The target is the tRNA threonylcarbamoyladenosine biosynthesis protein TsaE from Candidatus Dependentiae.

Target sequence: MKTIIYSLDTLDAVVEEIYSLLNTSSVFTFSGNLGAGKTTFIKRLLLRCQVEGLVTSPTFTYVVNYTNKQGQSFYHYDLYRINQQAEFLRAGLDEFLYVPHSWSFIEWPEIIMPLLTQKACYITLEYHGEHERMLRYSFSTDINNI

Starting minibinder sequence: LMDEYIRLLIIAQNKYGIDLLKAIAKYNDEAQKEVLSEEELKRYNEVNAKLSAGEDVSDEDMEFLHEAYPRIDIRIIKKAIKEYKEENQ

Predicted starting complex, target first:
Amino acid sequence: MKTIIYSLDTLDAVVEEIYSLLNTSSVFTFSGNLGAGKTTFIKRLLLRCQVEGLVTSPTFTYVVNYTNKQGQSFYHYDLYRINQQAEFLRAGLDEFLYVPHSWSFIEWPEIIMPLLTQKACYITLEYHGEHERMLRYSFSTDINNI
Amino acid sequence: LMDEYIRLLIIAQNKYGIDLLKAIAKYNDEAQKEVLSEEELKRYNEVNAKLSAGEDVSDEDMEFLHEAYPRIDIRIIKKAIKEYKEENQ
Repeated sequence: MKTIIYSLDTLDAVVEEIYSLLNTSSVFTFSGNLGAGKTTFIKRLLLRCQVEGLVTSPTFTYVVNYTNKQGQSFYHYDLYRINQQAEFLRAGLDEFLYVPHSWSFIEWPEIIMPLLTQKACYITLEYHGEHERMLRYSFSTDINNI
Repeated sequence: LMDEYIRLLIIAQNKYGIDLLKAIAKYNDEAQKEVLSEEELKRYNEVNAKLSAGEDVSDEDMEFLHEAYPRIDIRIIKKAIKEYKEENQ
């Protein structure tokens, strides 16, 4: 597990670090309370990935797909209102996970974390005082954290 | 909470190779009753019913659910690890 404390001034440095992990994992979960900055972080990460088009939040489909000029696909999930694993599977939301040349950024992942059987990066965002955030991350394959 | 949940997910899946979907199917009802008080379980069921019916749910109730999910899964994973160790020792 790695811990990073950051402010708005240093947000881009943290985004760059998570961006560098895209070579290591294709699924990134973002846990944290409302207002912890998960959506803001993911939007900055998508911009760093040079995605084309307007960056929006998922609404009724639970997922939005973005592409960049390199042919890479990025899926931004918001699972806030999903309360059943079966709903996730019936909607076919799992079919975008672990697809070659694709990456998934998942807000509110708790109901589907047991479904993530392949390599994933687990990210938690929290307040750290008034002006800072604490980001922690670990890999699903990192047995040394145990 | 989340640090413990993540640690146990890693242990179950990668150290022991446990099928968490099977563990959830086996232990979910028992784990809910063990980790949620009677009042919490009633709220849990009511909020989930509202979501399934497409009704509005407050942010406070949504945060309650998202805190409850890892609490339940932690208990499920602990039961599954115990069962695995008993069967493989």

All structures and binding outcomes described here are computed predictions, not experimental measurements.

The first variant combines the binder substitutions I24Y and L51A and scores far below the starting design. Originally, I24 in helix 2 rests against target P114, and L51 in helix 3 against target N83. The variant cannot be placed reliably on the target, so its contacts cannot show which substitution is responsible.

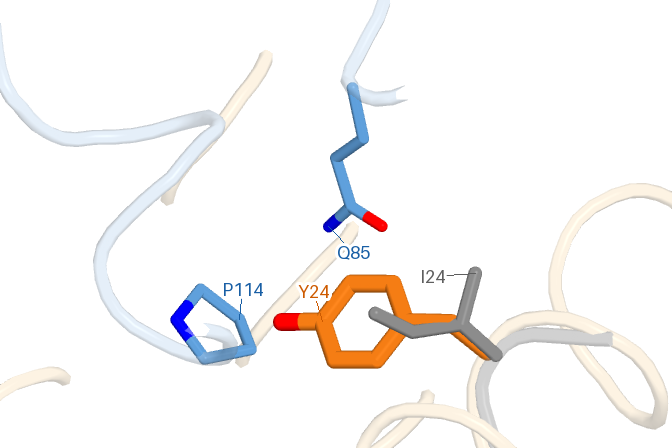
I24Y near target Q85 and P114, with the old side chain in gray, the new one in orange and target residues in blue. The close-ups each come from a single predicted structure, whose polar contacts are dashed; only those that persist from model to model count as bonds in the text.

I24Y alone gives a large predicted loss. The tyrosine lies against target Q85 instead of P114, suggesting that in this background the new contact does not make up for the lost nonpolar packing on the proline. The starting design remains the current lead.

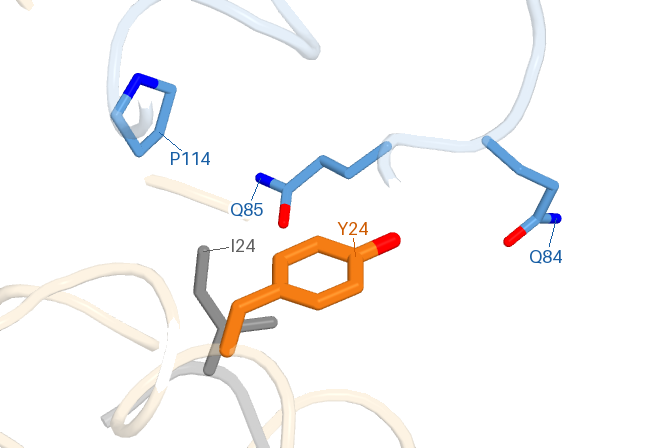
I24Y with target Q84, Q85 and P114.

With M62L and H66K in helix 4, the binder is predicted to bind much more weakly. In the current lead, M62 contacts target Y80, while H66 sits against target Y80 and W108 and hydrogen-bonds to E110 and the Y80 backbone. Both substitutions thus affect one aromatic patch, but the variant's pose is too uncertain to separate their effects.

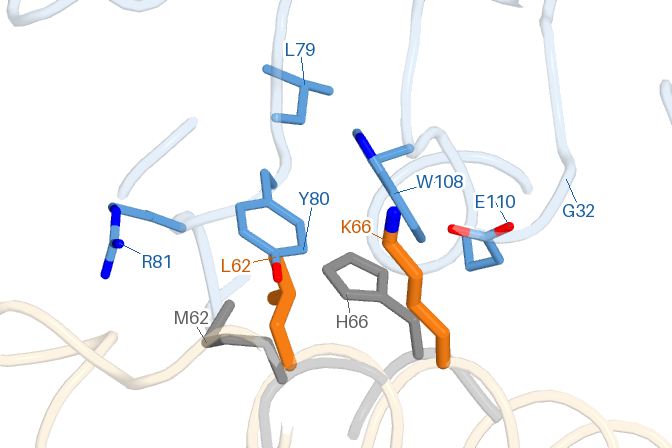
H66K and M62L laid onto the earlier design's pose, with target Y80, R81, W108 and E110.

Pairing H66S with D73L also scores far below the current lead. Serine removes the histidine ring, and leucine replaces a helix 4 aspartate that only grazes target E110 and P114. No dependable binding mode emerges, leaving the cause unresolved.

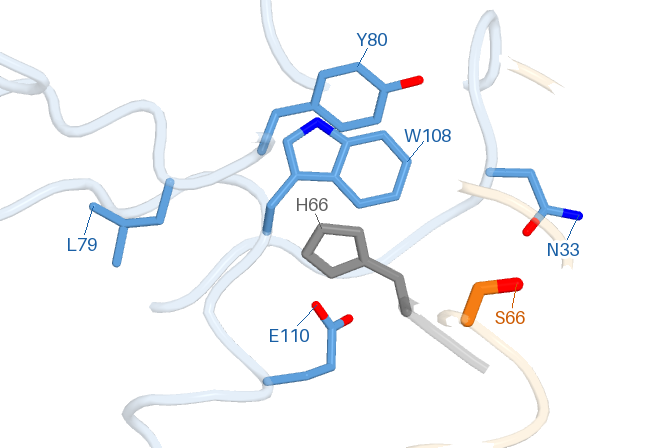
H66S overlaid on the earlier design's pose, beside target Y80, W108 and E110.

On its own, H66S produces a large predicted loss. Serine still touches target W108 but gives up the histidine's interactions with Y80 and E110. Binder D59 also loses its hydrogen bond to target Y80, and binder E63 its hold on target L34, although binder L51 gains contact with target R81. The small side chain probably leaves the aromatic patch poorly covered when no neighbor compensates.

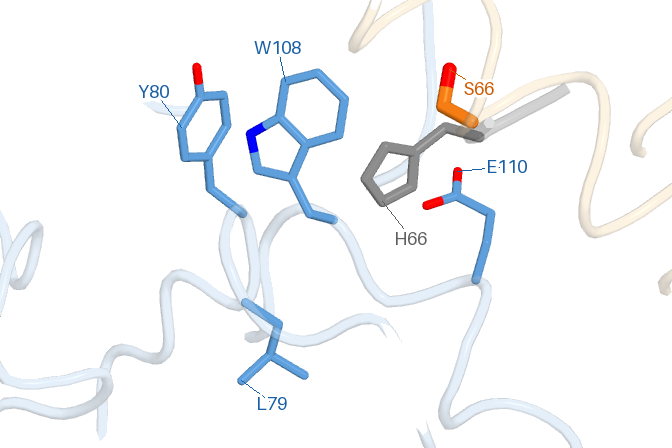
H66S with target L79, Y80, W108 and E110.

The single substitution M62L is predicted to bind far more weakly than the current lead. Leucine keeps the methionine's contact with target Y80 and adds R81, while binder D59 now hydrogen-bonds to target Y80 through its backbone instead of its side chain. A branched residue may fit less well than a flexible, unbranched one, but these modest changes do not explain the size of the loss.

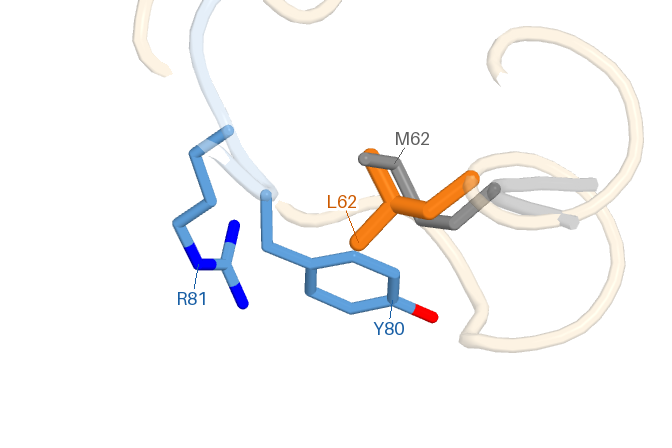
M62L beside target Y80 and R81.

Combining I24Y with Y69R yields a predicted gain, and this variant becomes the current lead. Y24 now reaches both Q85 and P114 of the target. In helix 4, Y69 lay against target E110 and I111, whereas R69 retains only I111. Binder Y5 adds packing against target E110, while binder M2 loses target M113 and binder D59 loses target L34 and Y80. Since I24Y alone scores far below the start, Y69R makes the difference in that background, perhaps by letting the helices settle differently or by placing a positive charge near target E110.

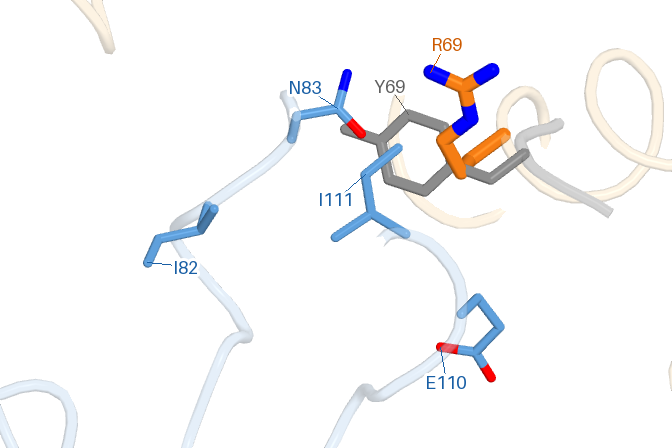
Y69R with target I82, N83, E110 and I111.

A variant carrying Q13K and H66S scores far below this new lead. The substitutions replace side chains that hydrogen-bond to the target backbone, Q13 at P114 and H66 at Y80, and the resulting complex cannot be modelled with confidence. The loss is consistent with that of H66S alone, so the effect of Q13K is unknown.

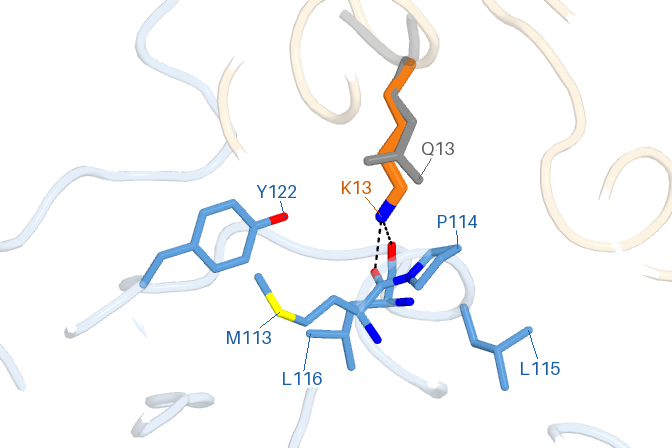
Q13K with target M113, P114, L115, L116 and Y122.

Together, Y5R, I10R, E63N and R69Q bring a large predicted loss. In helix 1 of the current lead, Y5 contacts target E110 and M113, and I10 sits against target Y122, S140 and I143. Binder E63 is peripheral, and binder R69 touches target I111. Arginines may be poorly accommodated on the partly nonpolar surface under helix 1, but with several changes and no reliable pose, this is tentative.

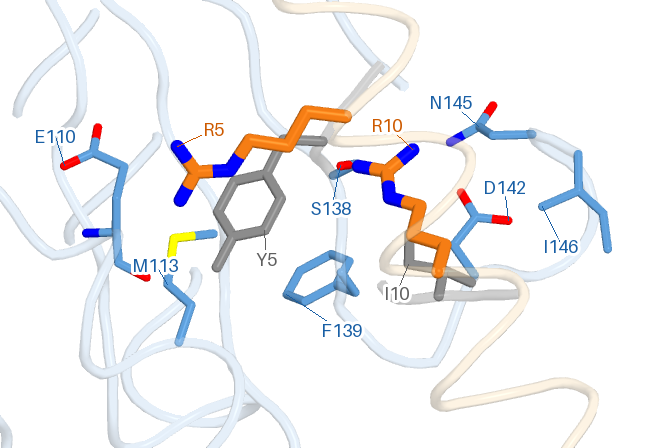
I10R and Y5R laid onto the earlier design's pose, with target E110, M113, S138, F139 and D142.

The variant with I10Q, N45E, M62K and H66S is predicted to bind more tightly, and all four substitutions are carried forward. Q10 trades the isoleucine's packing for hydrogen bonds to target N144 and the F139 backbone, and binder N14 adds one to the target D142 backbone. Binder position 45 makes no persistent contact before or after. Where M62 met only target Y80, K62 spans L34, Y80 and W108, while S66 keeps only W108. Binder Y24 gains target I111 as binder R69 loses it. The lysine's long hydrocarbon stem may cover surface vacated by the histidine, which would explain why serine is tolerated here, although no substitution can be credited individually.

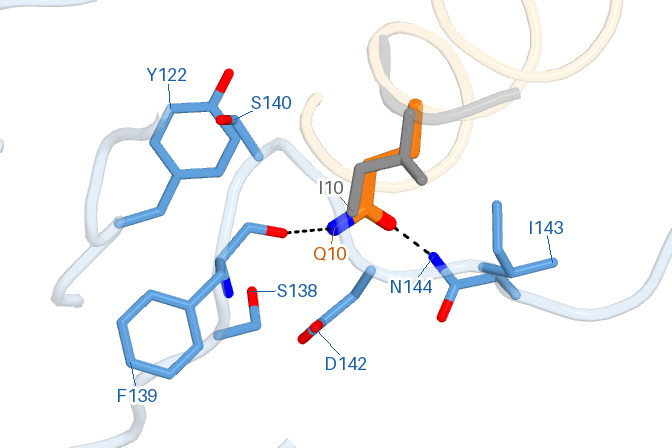
I10Q with target Y122, F139, S140, I143 and N144.

Adding D73L scores above the current lead and is retained. The aspartate only brushed target E110 and I111, whereas leucine packs against both. It plausibly suits the nonpolar I111 side chain while removing a negative charge near E110. Binder R69 also regains target I111 and hydrogen-bonds to the I82 backbone, although binder Y24 withdraws from target I111 and P114. The earlier loss with H66S and D73L together was therefore a poor guide to leucine's value in this background.

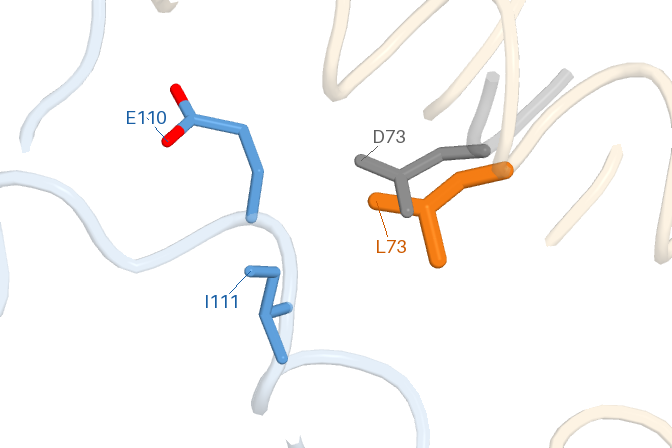
D73L beside target E110 and I111.

D56E leaves predicted binding essentially unchanged and is not adopted. The loop residue D56 forms a salt bridge with target R81, while the longer glutamate makes only glancing contact with target Y80 and R81. That salt bridge appears to contribute little, as is common for ion pairs exposed to water.

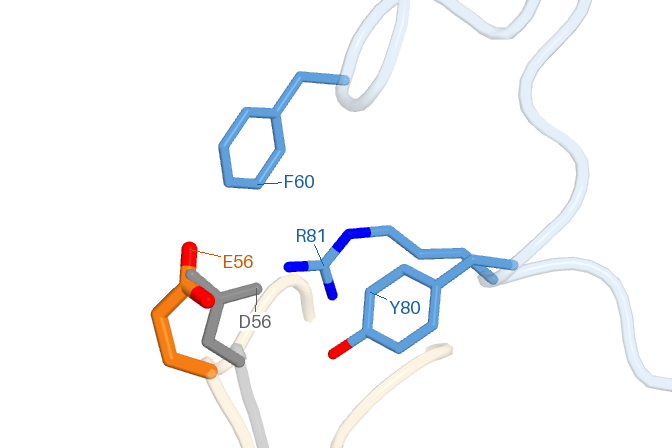
D56E with target F60, Y80 and R81.

A large predicted loss follows from Y24T with K62F. Threonine still contacts target Q85, and phenylalanine meets target L34, Y80 and W108 as lysine did. Apart from binder M2 losing target M113, the contacts are unchanged, and they do not account for the drop or assign it to either substitution.

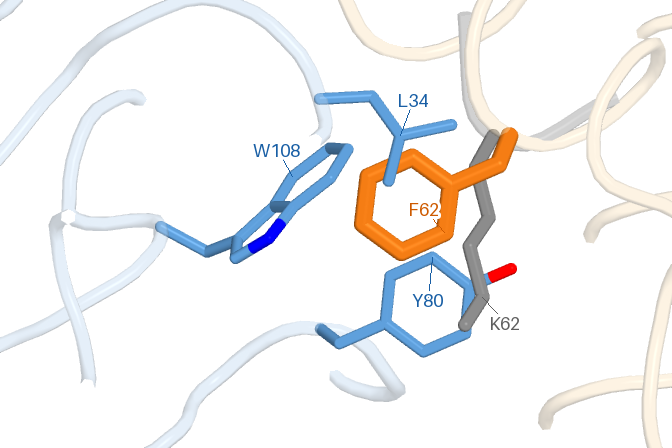
K62F with target L34, Y80 and W108.

With Y44S and S52N in helix 3, the variant scores about level with the current lead, which stays in place. Serine drops the tyrosine's faint contact with target N83, and N52, like S52, only skims target N83 and E87. Both binder positions seem too peripheral for these changes to matter much.

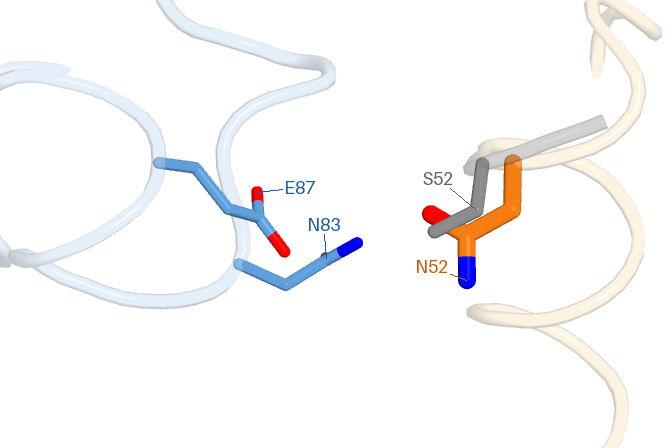
S52N near target N83 and E87.

The K62M and E63P variant is predicted to bind more weakly. Methionine keeps target Y80 and W108 but loses L34, as does binder D59, while P63 moves against target L34, which the glutamate hardly reached. Binder D3 also comes close to the like-charged target E126. Reduced coverage from position 62, proline strain in helix 4 and charge repulsion could each contribute.

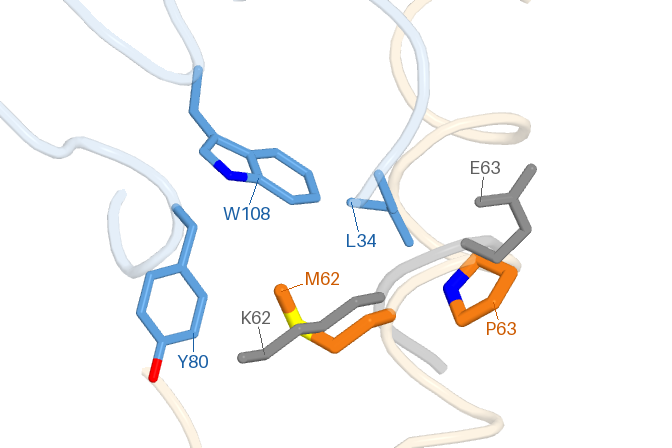
K62M and E63P with target L34, Y80 and W108.

Y5F makes no appreciable difference to predicted binding, and tyrosine is kept. Phenylalanine preserves the packing against target E110 and M113 but lacks the hydroxyl that hydrogen-bonds to the E110 backbone. The ring therefore seems to matter more than that bond.

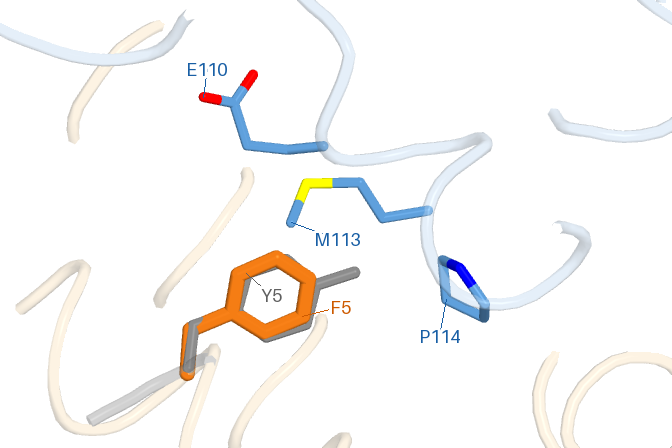
Y5F with target E110, M113 and P114.

R69K scores below the current lead. Both side chains contact target I111, but only arginine hydrogen-bonds to the backbone of target Y80 and I82. Because the charge is conserved, the loss points to the reach and multiple hydrogen-bond donors of the guanidinium group.

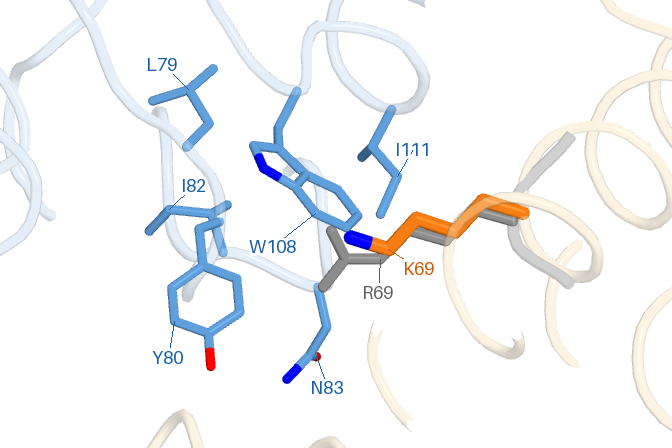
R69K with target Y80, I82, N83 and I111.

The best design overall is the lead obtained on adding D73L. It carries I10Q, I24Y, N45E, M62K, H66S, Y69R and D73L, has a confidently modelled interface and is predicted to bind far more tightly than the starting design.

Final sequence: LMDEYIRLLQIAQNKYGIDLLKAYAKYNDEAQKEVLSEEELKRYEEVNAKLSAGEDVSDEDKEFLSEARPRILIRIIKKAIKEYKEENQ

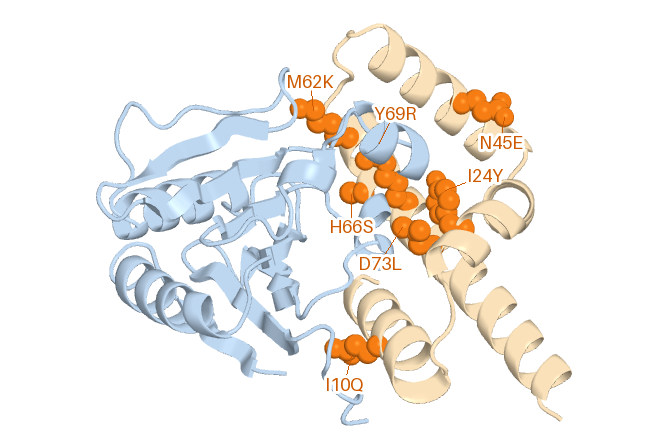
The final complex, with the target in pale blue, the binder in pale orange and side chains that differ from the start as orange spheres.

The predictions favor a binder that engages TsaE mainly through helices 1 and 4. The clearest preferences are in helix 4: leucine over aspartate at position 73, against target E110 and I111, and arginine over lysine at 69, reaching the backbone of target Y80 and I82. The target's Y80 and W108 patch appears to need covering, either by binder M62 with H66 or, as in the best design, by K62 with S66. In helix 1, the favored design places an aromatic ring at position 5 and nonpolar M2, I6 and L9 along target M113, P114 and Y122, while the amides of binder Q10 and N14 bond to the target backbone between F139 and D142. Tyrosine at binder position 24 is supported only alongside R69, and the changes tried at 44, 52 and 56 matter little.

The predictions argue against shrinking binder H66 without a compensating neighbor, and against leucine at 62 beside that histidine. Phenylalanine at 62, proline at 63 and arginines at 5 and 10 also warrant caution, although each appears only in combination with other substitutions.